Side-chain replacements in a minibinder against an Enterococcus Spx/MgsR protein

The target was an Spx/MgsR family RNA polymerase-binding regulatory protein from Enterococcus, or possibly one domain of it. Its site spanned helices and adjoining loops, with leucine and isoleucine side chains set among polar groups.

Target sequence: MITTVYTSHSSTSSRKAIQWFRDEEIPFREIRVTKDGVTRQQLIELLQLSDNGLEDLLKKKIDIEMINELSLSEAIELIVQKPDMLKAPIICNGKSILIGFNDEAIRMFIPREYRLFKLII

Starting binder, 76 residues: KKWQRLWELKPLVREQVRREREGGEELTPEARARIKARYREVYLEEVREAGEEDLAPSDEDISLMSDILINRALRQ

Backbone model:
Amino acid sequence: MITTVYTSHSSTSSRKAIQWFRDEEIPFREIRVTKDGVTRQQLIELLQLSDNGLEDLLKKKIDIEMINELSLSEAIELIVQKPDMLKAPIICNGKSILIGFNDEAIRMFIPREYRLFKLII
Amino acid sequence: KKWQRLWELKPLVREQVRREREGGEELTPEARARIKARYREVYLEEVREAGEEDLAPSDEDISLMSDILINRALRQ
């Protein structure tokens, strides 16, 4: 499963994450949340990976109590229409999610075969 | 309308997936359908007992959340 990196133009952490994947030569797909948009299905996948639901995905300035009063479809549609509500970067590969840039945590996205290959070479 | 109550049934779905999975990586379509039906039944009963039937989410939202919770449980 190819790793997806959701980024924001204004996010230094997003740029650091992108550069890390480039430096490590790990394949990835970038989705620039405001320029490319975020689909309903993409949000559903992120929600599936989150530990605590939408609260994990949304910027701290977002009133989560107001979001929790919406129906599920309404909350998803709101974020589709205003993707800058999302934290950046959000990094995922279908099994794991990392929100924000972290030098140590991001290493979870190194494929197992890359680690073995690098040790041999 | 409150999707939060839908989310609170995570433990139910997790246990049902565990039972239906029988050690496999995936569920049959029939097993998935059984889990979704049980989830809907339990959720609607809780809504009825709380007197919140007028505010219940659509069948589409119930189905969506059940799929979300099933897919979460399969990842584990």

The binder met the site mainly through its first and third helices. All structures and binding outcomes were computational predictions, and none was measured. Each variant was built from and compared with the reference, the best design up to that point.

Lys2Arg changed a first-helix residue that formed a salt bridge with target Glu69. It was predicted to be tolerated, without benefit, and the reference stayed. Arginine lay against target Ser71 instead, perhaps offsetting the lost ion pair.

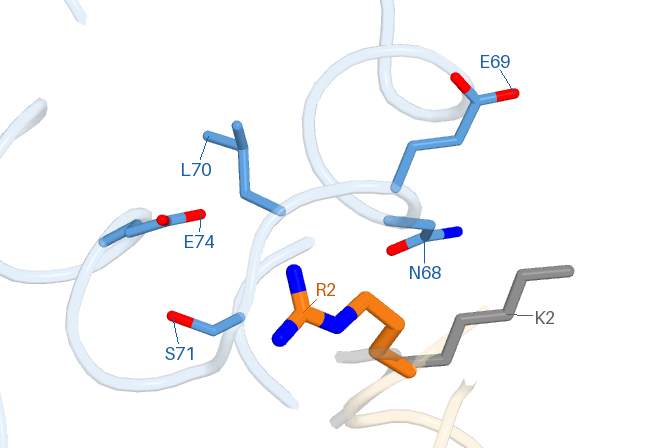
Lys2Arg, with the old side chain gray, the new one orange, and target residues including Glu69 and Ser71 blue. Only one of the repeated predictions is pictured each time, with dashes for its possible hydrogen bonds; the text counts only contacts that most of the models share.

Ile68Thr altered a third-helix residue resting on target Ile44, Leu47 and Gln48. The predicted loss was large. The binder could not be placed reliably, probably because the smaller, polar threonine covered this hydrophobic patch poorly.

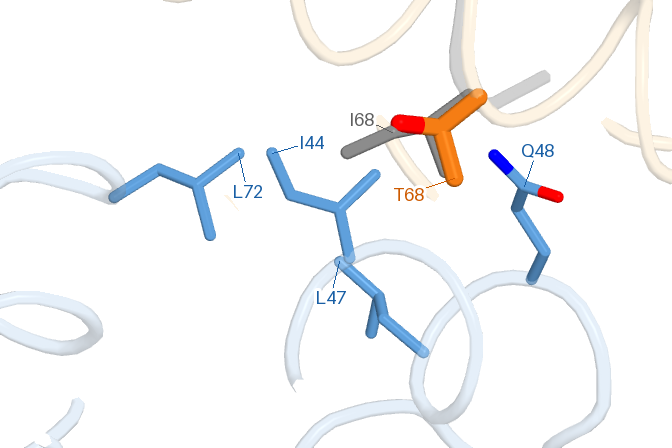
Ile68Thr beside target Ile44, Leu47, Gln48 and Leu72.

Binder Arg72, in the third helix, touched target Gln48 and hydrogen-bonded to the backbone of Gln48 and Ser50. Arg72Lys was predicted to improve binding and became the reference. Lysine kept those contacts, while binder Trp3 gained contact with target Gly53 and a hydrogen bond to Asn68, suggesting a better overall seating.

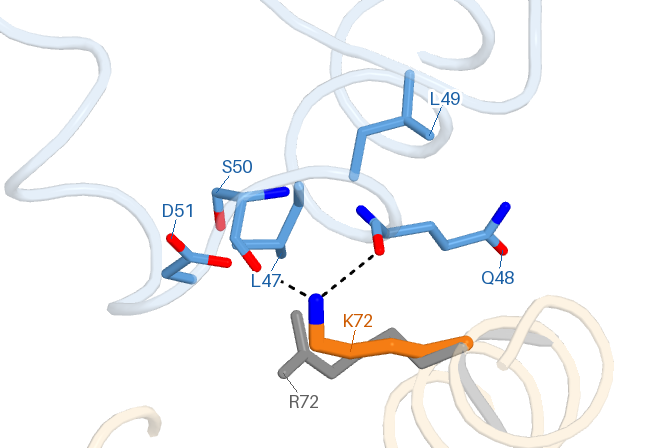
Arg72Lys near target Gln48 and Ser50.

Trp3Ser removed a first-helix ring that touched target Gly53, Leu54, Asn68 and Leu72, with hydrogen bonds to Asn68 and the Ile67 backbone. The variant was predicted to bind more weakly. Serine bonded only to the target Leu70 backbone, and binder Trp7 left target Leu47. Reduced nonpolar burial was the likely cost.

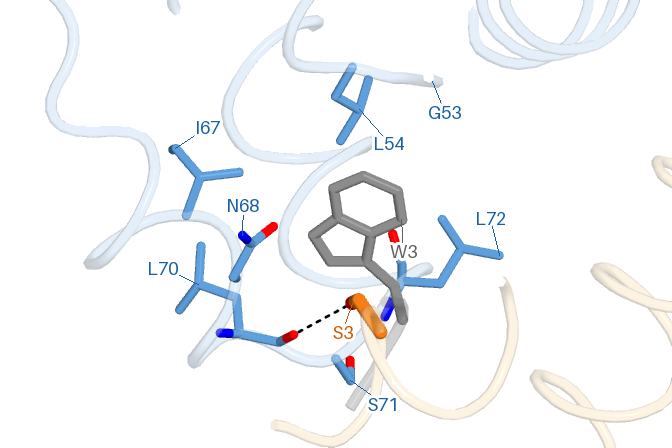
Trp3Ser among target Gly53, Leu54, Ile67, Asn68 and Leu72.

Asp61Phe replaced a third-helix carboxylate that lay against target Leu72 and hydrogen-bonded to both the side chain and backbone of Ser73. It was predicted to be severely damaging. No dependable complex emerged, plausibly because a bulky phenyl ring could not supply those hydrogen bonds.

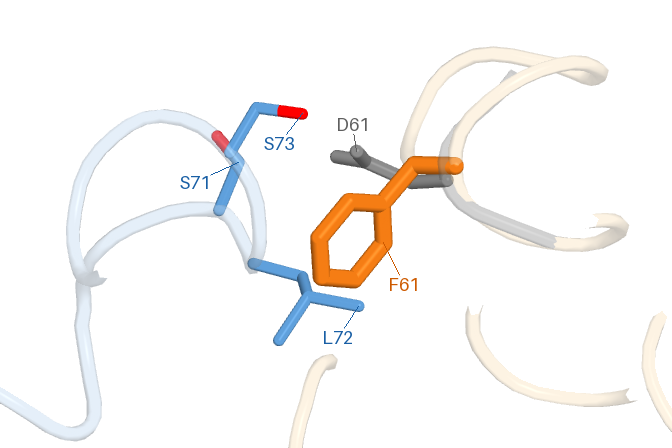
Asp61Phe laid onto the earlier design's pose, with target Ser71, Leu72 and Ser73.

Leu12Tyr changed a first-helix position with no persistent target contact. It was expected to help and was carried forward. Tyrosine had no lasting contact either, so the interface did not explain the gain.

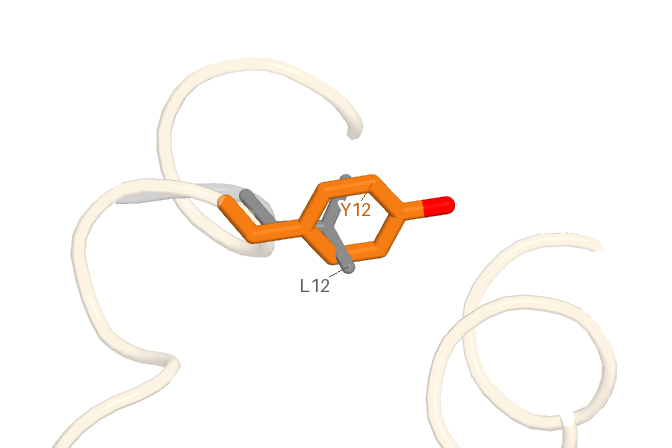
Leu12Tyr, with no target residue close enough to draw.

Lys72Arg restored the original residue where lysine touched target Gln48 and bonded to the Gln48 and Ser50 backbone. This was predicted to impair binding. Arginine kept the hydrogen bonds but no longer rested on Gln48, and binder Trp3 lost contacts with target Gly53, Ile67 and Asn68. In this background, lysine again seemed to favor the fit of Trp3.

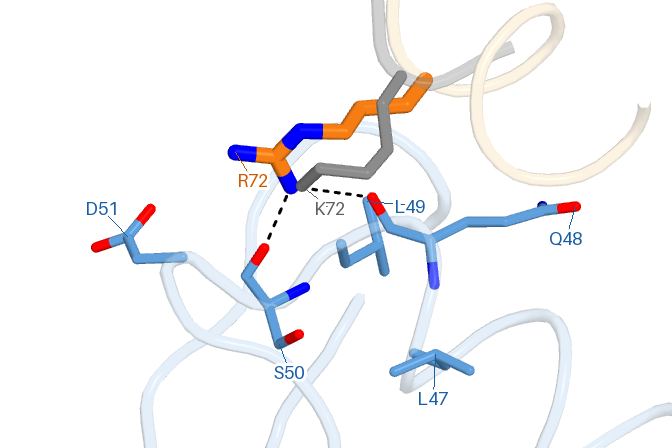
Lys72Arg alongside target Leu47 through Asp51.

Trp3Thr replaced the tryptophan spanning target Gly53, Leu54, Ile67, Asn68 and Leu72, which now also shared a backbone hydrogen bond with Leu70. A predicted loss followed. Threonine only grazed target Leu70, Ser71 and Leu72, and binder Gln4 lost its hold on target Asn68. Like serine, threonine was probably too small to fill the space.

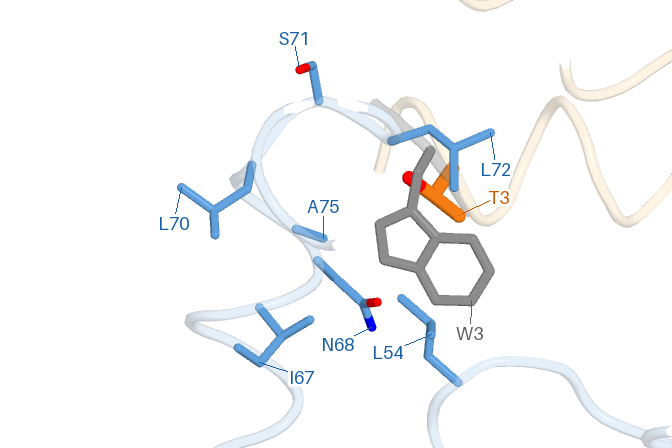
Trp3Thr with target Leu54, Asn68, Leu70 and Leu72.

Binder Lys2, which in this reference only brushed target Asn68 through Ser71, was next changed by Lys2Asn. The replacement was expected to hurt. Asparagine made no consistent contact, and hydrogen bonds disappeared from binder Trp3 to target Ile67 and Leu70, and from binder Gln4 to target Asn68. Position 2 apparently influenced how its neighbors sat.

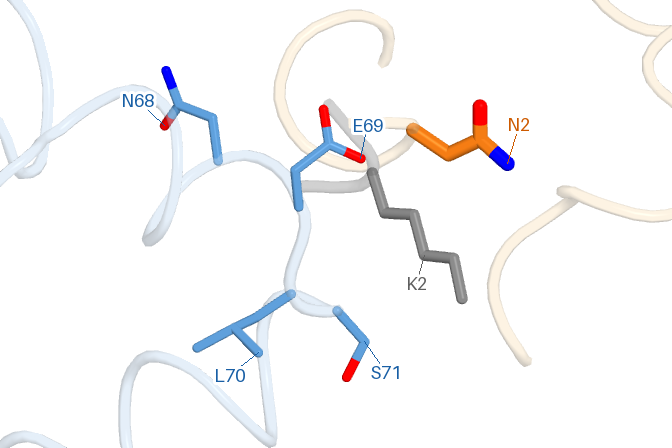
Lys2Asn near target Asn68 through Ser71.

Glu45Arg reversed a charge in the second helix, where the binder had no stable target contact. It was predicted to be advantageous and joined the reference. Arginine also stayed off the target, while binder Asp61 gained a hydrogen bond to the target Leu72 backbone and binder Gln4 lost one to target Asn68. Any benefit was presumably indirect, perhaps electrostatic.

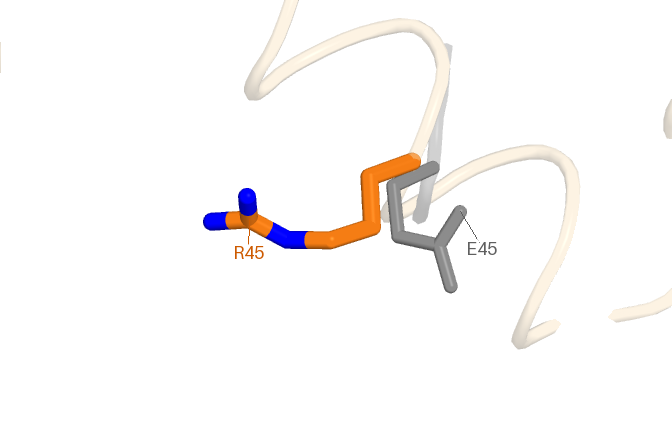
Glu45Arg, with no target residue in drawing range.

Lys2His replaced a lysine that now lay against target Glu69 and formed a salt bridge with it. The variant was predicted to bind far more weakly. Histidine merely skimmed target Asn68, and binder Trp3 lost its contact with target Gly53 and its bonds to Asn68 and Leu70. A shorter, mostly neutral side chain may have supported this end of the helix poorly.

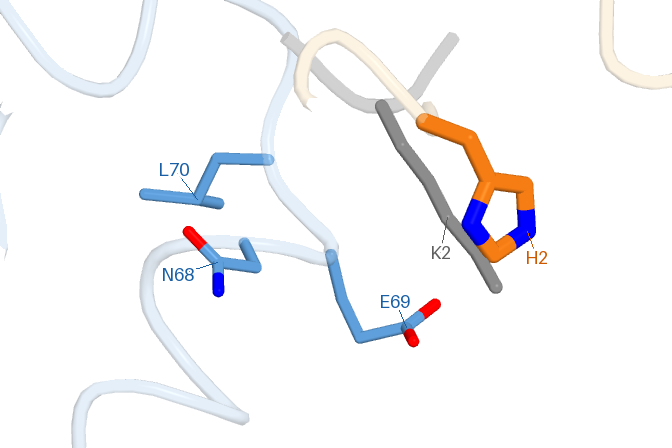
Lys2His beside target Asn68, Glu69 and Leu70.

Val42Ala trimmed a second-helix residue that did not regularly meet the target. Predicted binding was essentially unchanged, and valine was retained. Alanine likewise made no lasting contact, consistent with a position of little importance to the interface.

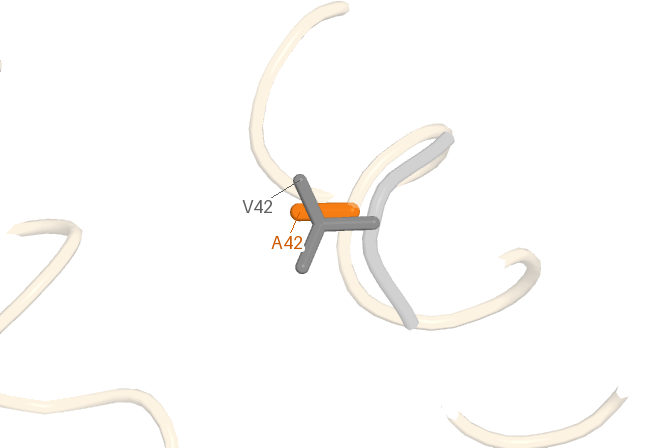
Val42Ala, too distant for any target residue to be drawn.

Lys1Ser changed the binder's first residue, which preceded the first helix and touched target Ser71. A large predicted loss resulted. Serine met target Asn68 instead, while binder Lys2 lost target Glu69 and binder Trp3 lost target Gly53. The whole N-terminal segment appeared to have shifted.

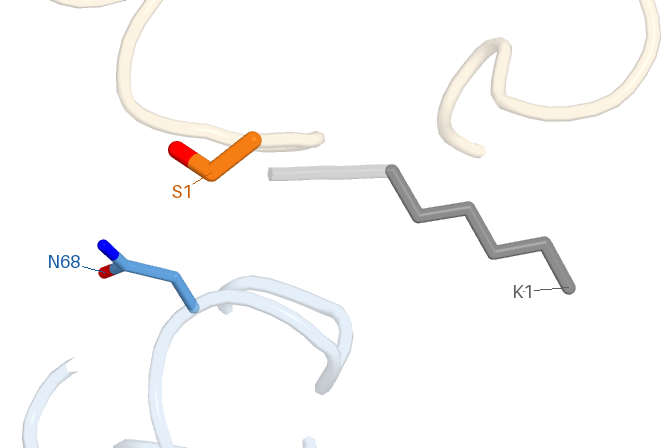
Lys1Ser near target Asn68, with the old binder laid onto the new pose.

Arg21Met removed a first-helix charge with no sustained target contact. It was predicted to be neutral and was not kept. Methionine remained outside the interface too, which probably accounted for the indifference.

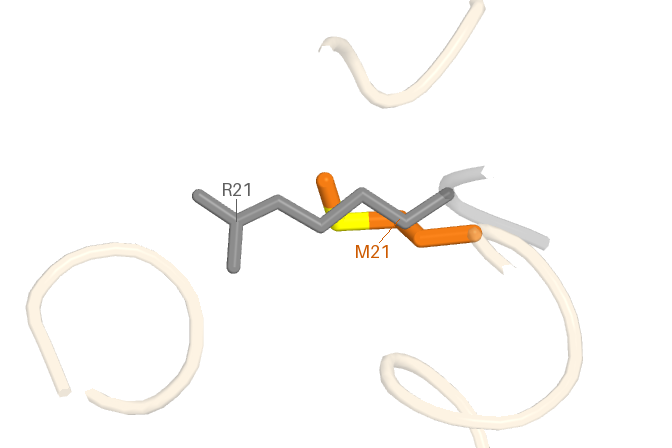
Arg21Met, with no target residue near enough to show.

Trp3Arg exchanged the ring covering target Gly53, Leu54, Asn68 and Leu72 for a long, charged chain. It was predicted to be damaging. Arginine kept hydrogen bonds to target Ile67, Asn68 and Leu70 and touched Ile67 and Leu72, but left Gly53 and Leu54. Binder Trp7 and Asp61 gained bonds to target Asp51 and Ser71, respectively, while binder Lys2 lost its salt bridge. Extra polar contacts apparently could not substitute for the broad aromatic surface.

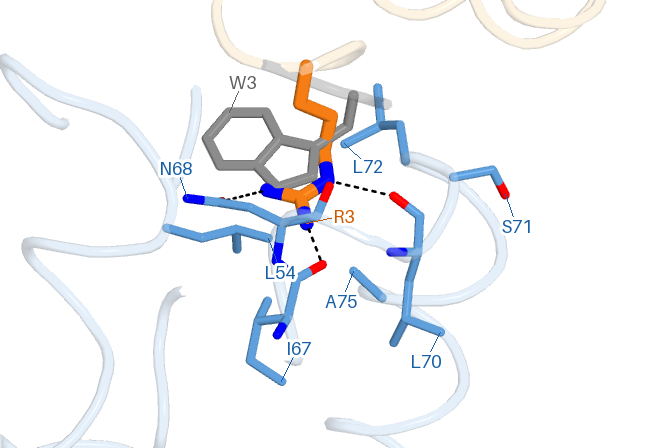
Trp3Arg among target Leu54, Ile67, Asn68, Leu70 and Leu72.

Lys2Arg, Leu64Ile and Lys72Arg were made together. In the reference, Lys2 paired with target Glu69, third-helix Leu64 rested on target Ile44 and Leu72, and Lys72 bonded to the target Gln48 and Ser50 backbone. The combination was predicted to impair binding greatly. Positions 64 and 72 kept their partners, but Arg2 only grazed target Asn68 through Ser71, and binder Lys10 and Asp61 lost bonds to the backbone of target Asp51 and Leu72, respectively. Isoleucine's different branching may have disturbed the fit, although no single replacement could be blamed.

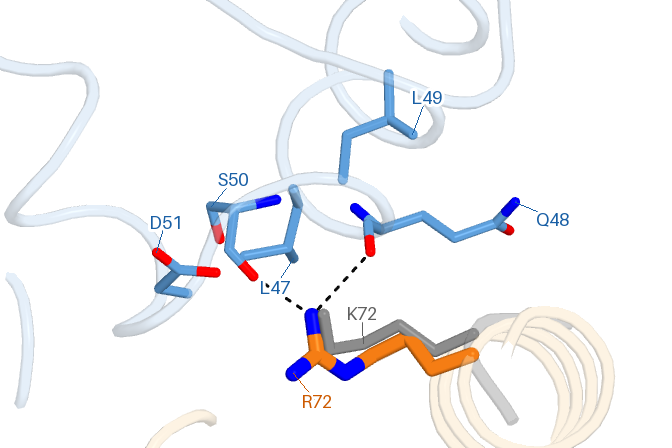
Lys72Arg, one of the combined replacements, near target Gln48 and Ser50.

Asn71Glu altered a third-helix amide that touched and hydrogen-bonded to target Gln48. It was expected to hurt considerably. Glutamate kept the contact but lost the bond, and binder Arg75 bonded to that glutamine instead. Binder Lys2 moved from target Glu69 to Ser71, and binder Gln4 left target Asn68. A longer, charged side chain unable to donate a hydrogen bond probably suited the spot poorly.

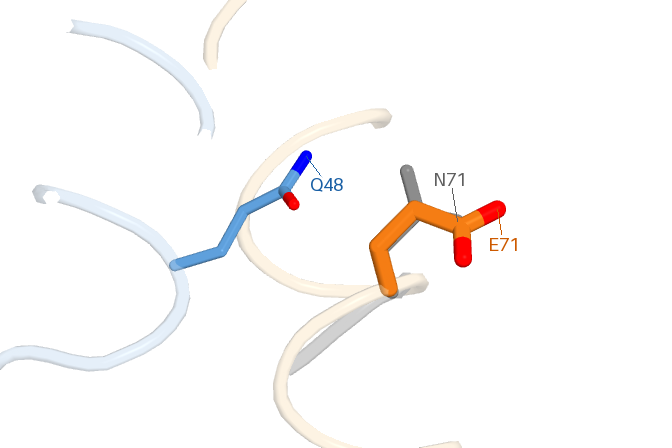
Asn71Glu beside target Gln48.

Lys1Thr replaced the terminal lysine lying against target Ser71. Much weaker binding was predicted. As with serine, threonine moved to target Asn68, binder Lys2 lost target Glu69, and binder Trp3 lost target Gly53. The repeated pattern suggested that lysine's length or charge helped position the terminus.

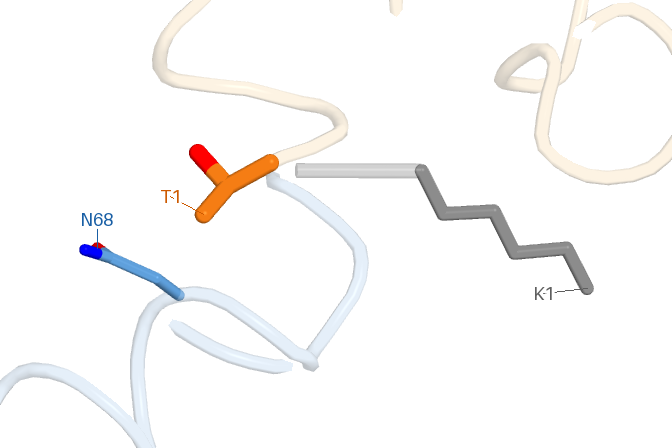
Lys1Thr near target Asn68, with the old binder laid onto the new pose.

Lys2Arg, Pro57Ser and Lys72Arg were combined. Lys2 had paired with target Glu69, Pro57 sat in a loop without regular target contact, and Lys72 engaged target Gln48 and Ser50. The variant was predicted to bind more tightly and became the reference. Arg2 lay along target Glu69, Leu70 and Ser71 and shared a backbone hydrogen bond with Asn68. Ser57 stayed off the target, and Arg72 kept the backbone bonds. Binder Gln4 regained its bond to target Asn68, whereas binder Lys10 lost its bond to target Asp51 and binder Asn71 retained only its hydrogen bond to target Gln48. The same arginines had fared badly with Leu64Ile, so the loop change may have helped accommodate them, but it was never tested alone.

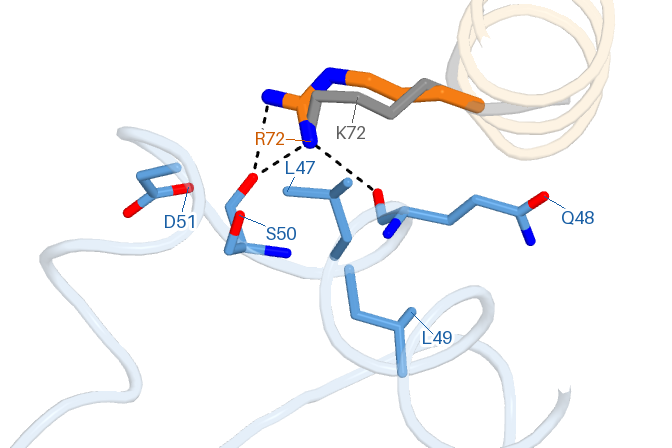
Lys72Arg, one of the combined replacements, alongside target Leu47 through Asp51.

This last variant was the best overall and was predicted to bind far more tightly than the start, with a confidently modelled interface. It carried Lys2Arg, Leu12Tyr, Glu45Arg and Pro57Ser, with position 72 back at its original arginine.

Final binder: KRWQRLWELKPYVREQVRREREGGEELTPEARARIKARYREVYLREVREAGEEDLASSDEDISLMSDILINRALRQ

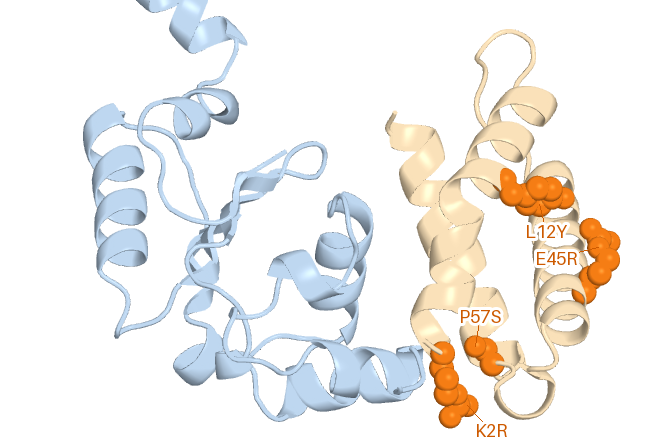
The final complex, with the target pale blue, the binder pale orange and side chains differing from the start as orange spheres.

Taken together, the predictions favored a hydrophobic center bordered by specific hydrogen bonds. On the binder's first helix, Trp3 covered target Gly53, Leu54 and Leu72, and on the third, Ile68 met target Ile44 and Gln48. Binder Trp7, Leu64 and Met65 added nonpolar contact, though none was varied alone. At the edges, the models favored the short carboxylate of Asp61 against target Ser71 through Ser73, and the neutral amide of Asn71 against target Gln48.

Long, basic side chains were preferred at binder positions 1 and 2. At position 72, both lysine and arginine reached the target backbone, with lysine favored when that position alone was changed. Positions 12 and 45 gave predicted gains without directly contacting the target. The predictions argued against small or charged residues at position 3, shorter uncharged ones at 1 and 2, an aromatic ring at 61, a small polar residue at 68 and an acid at 71.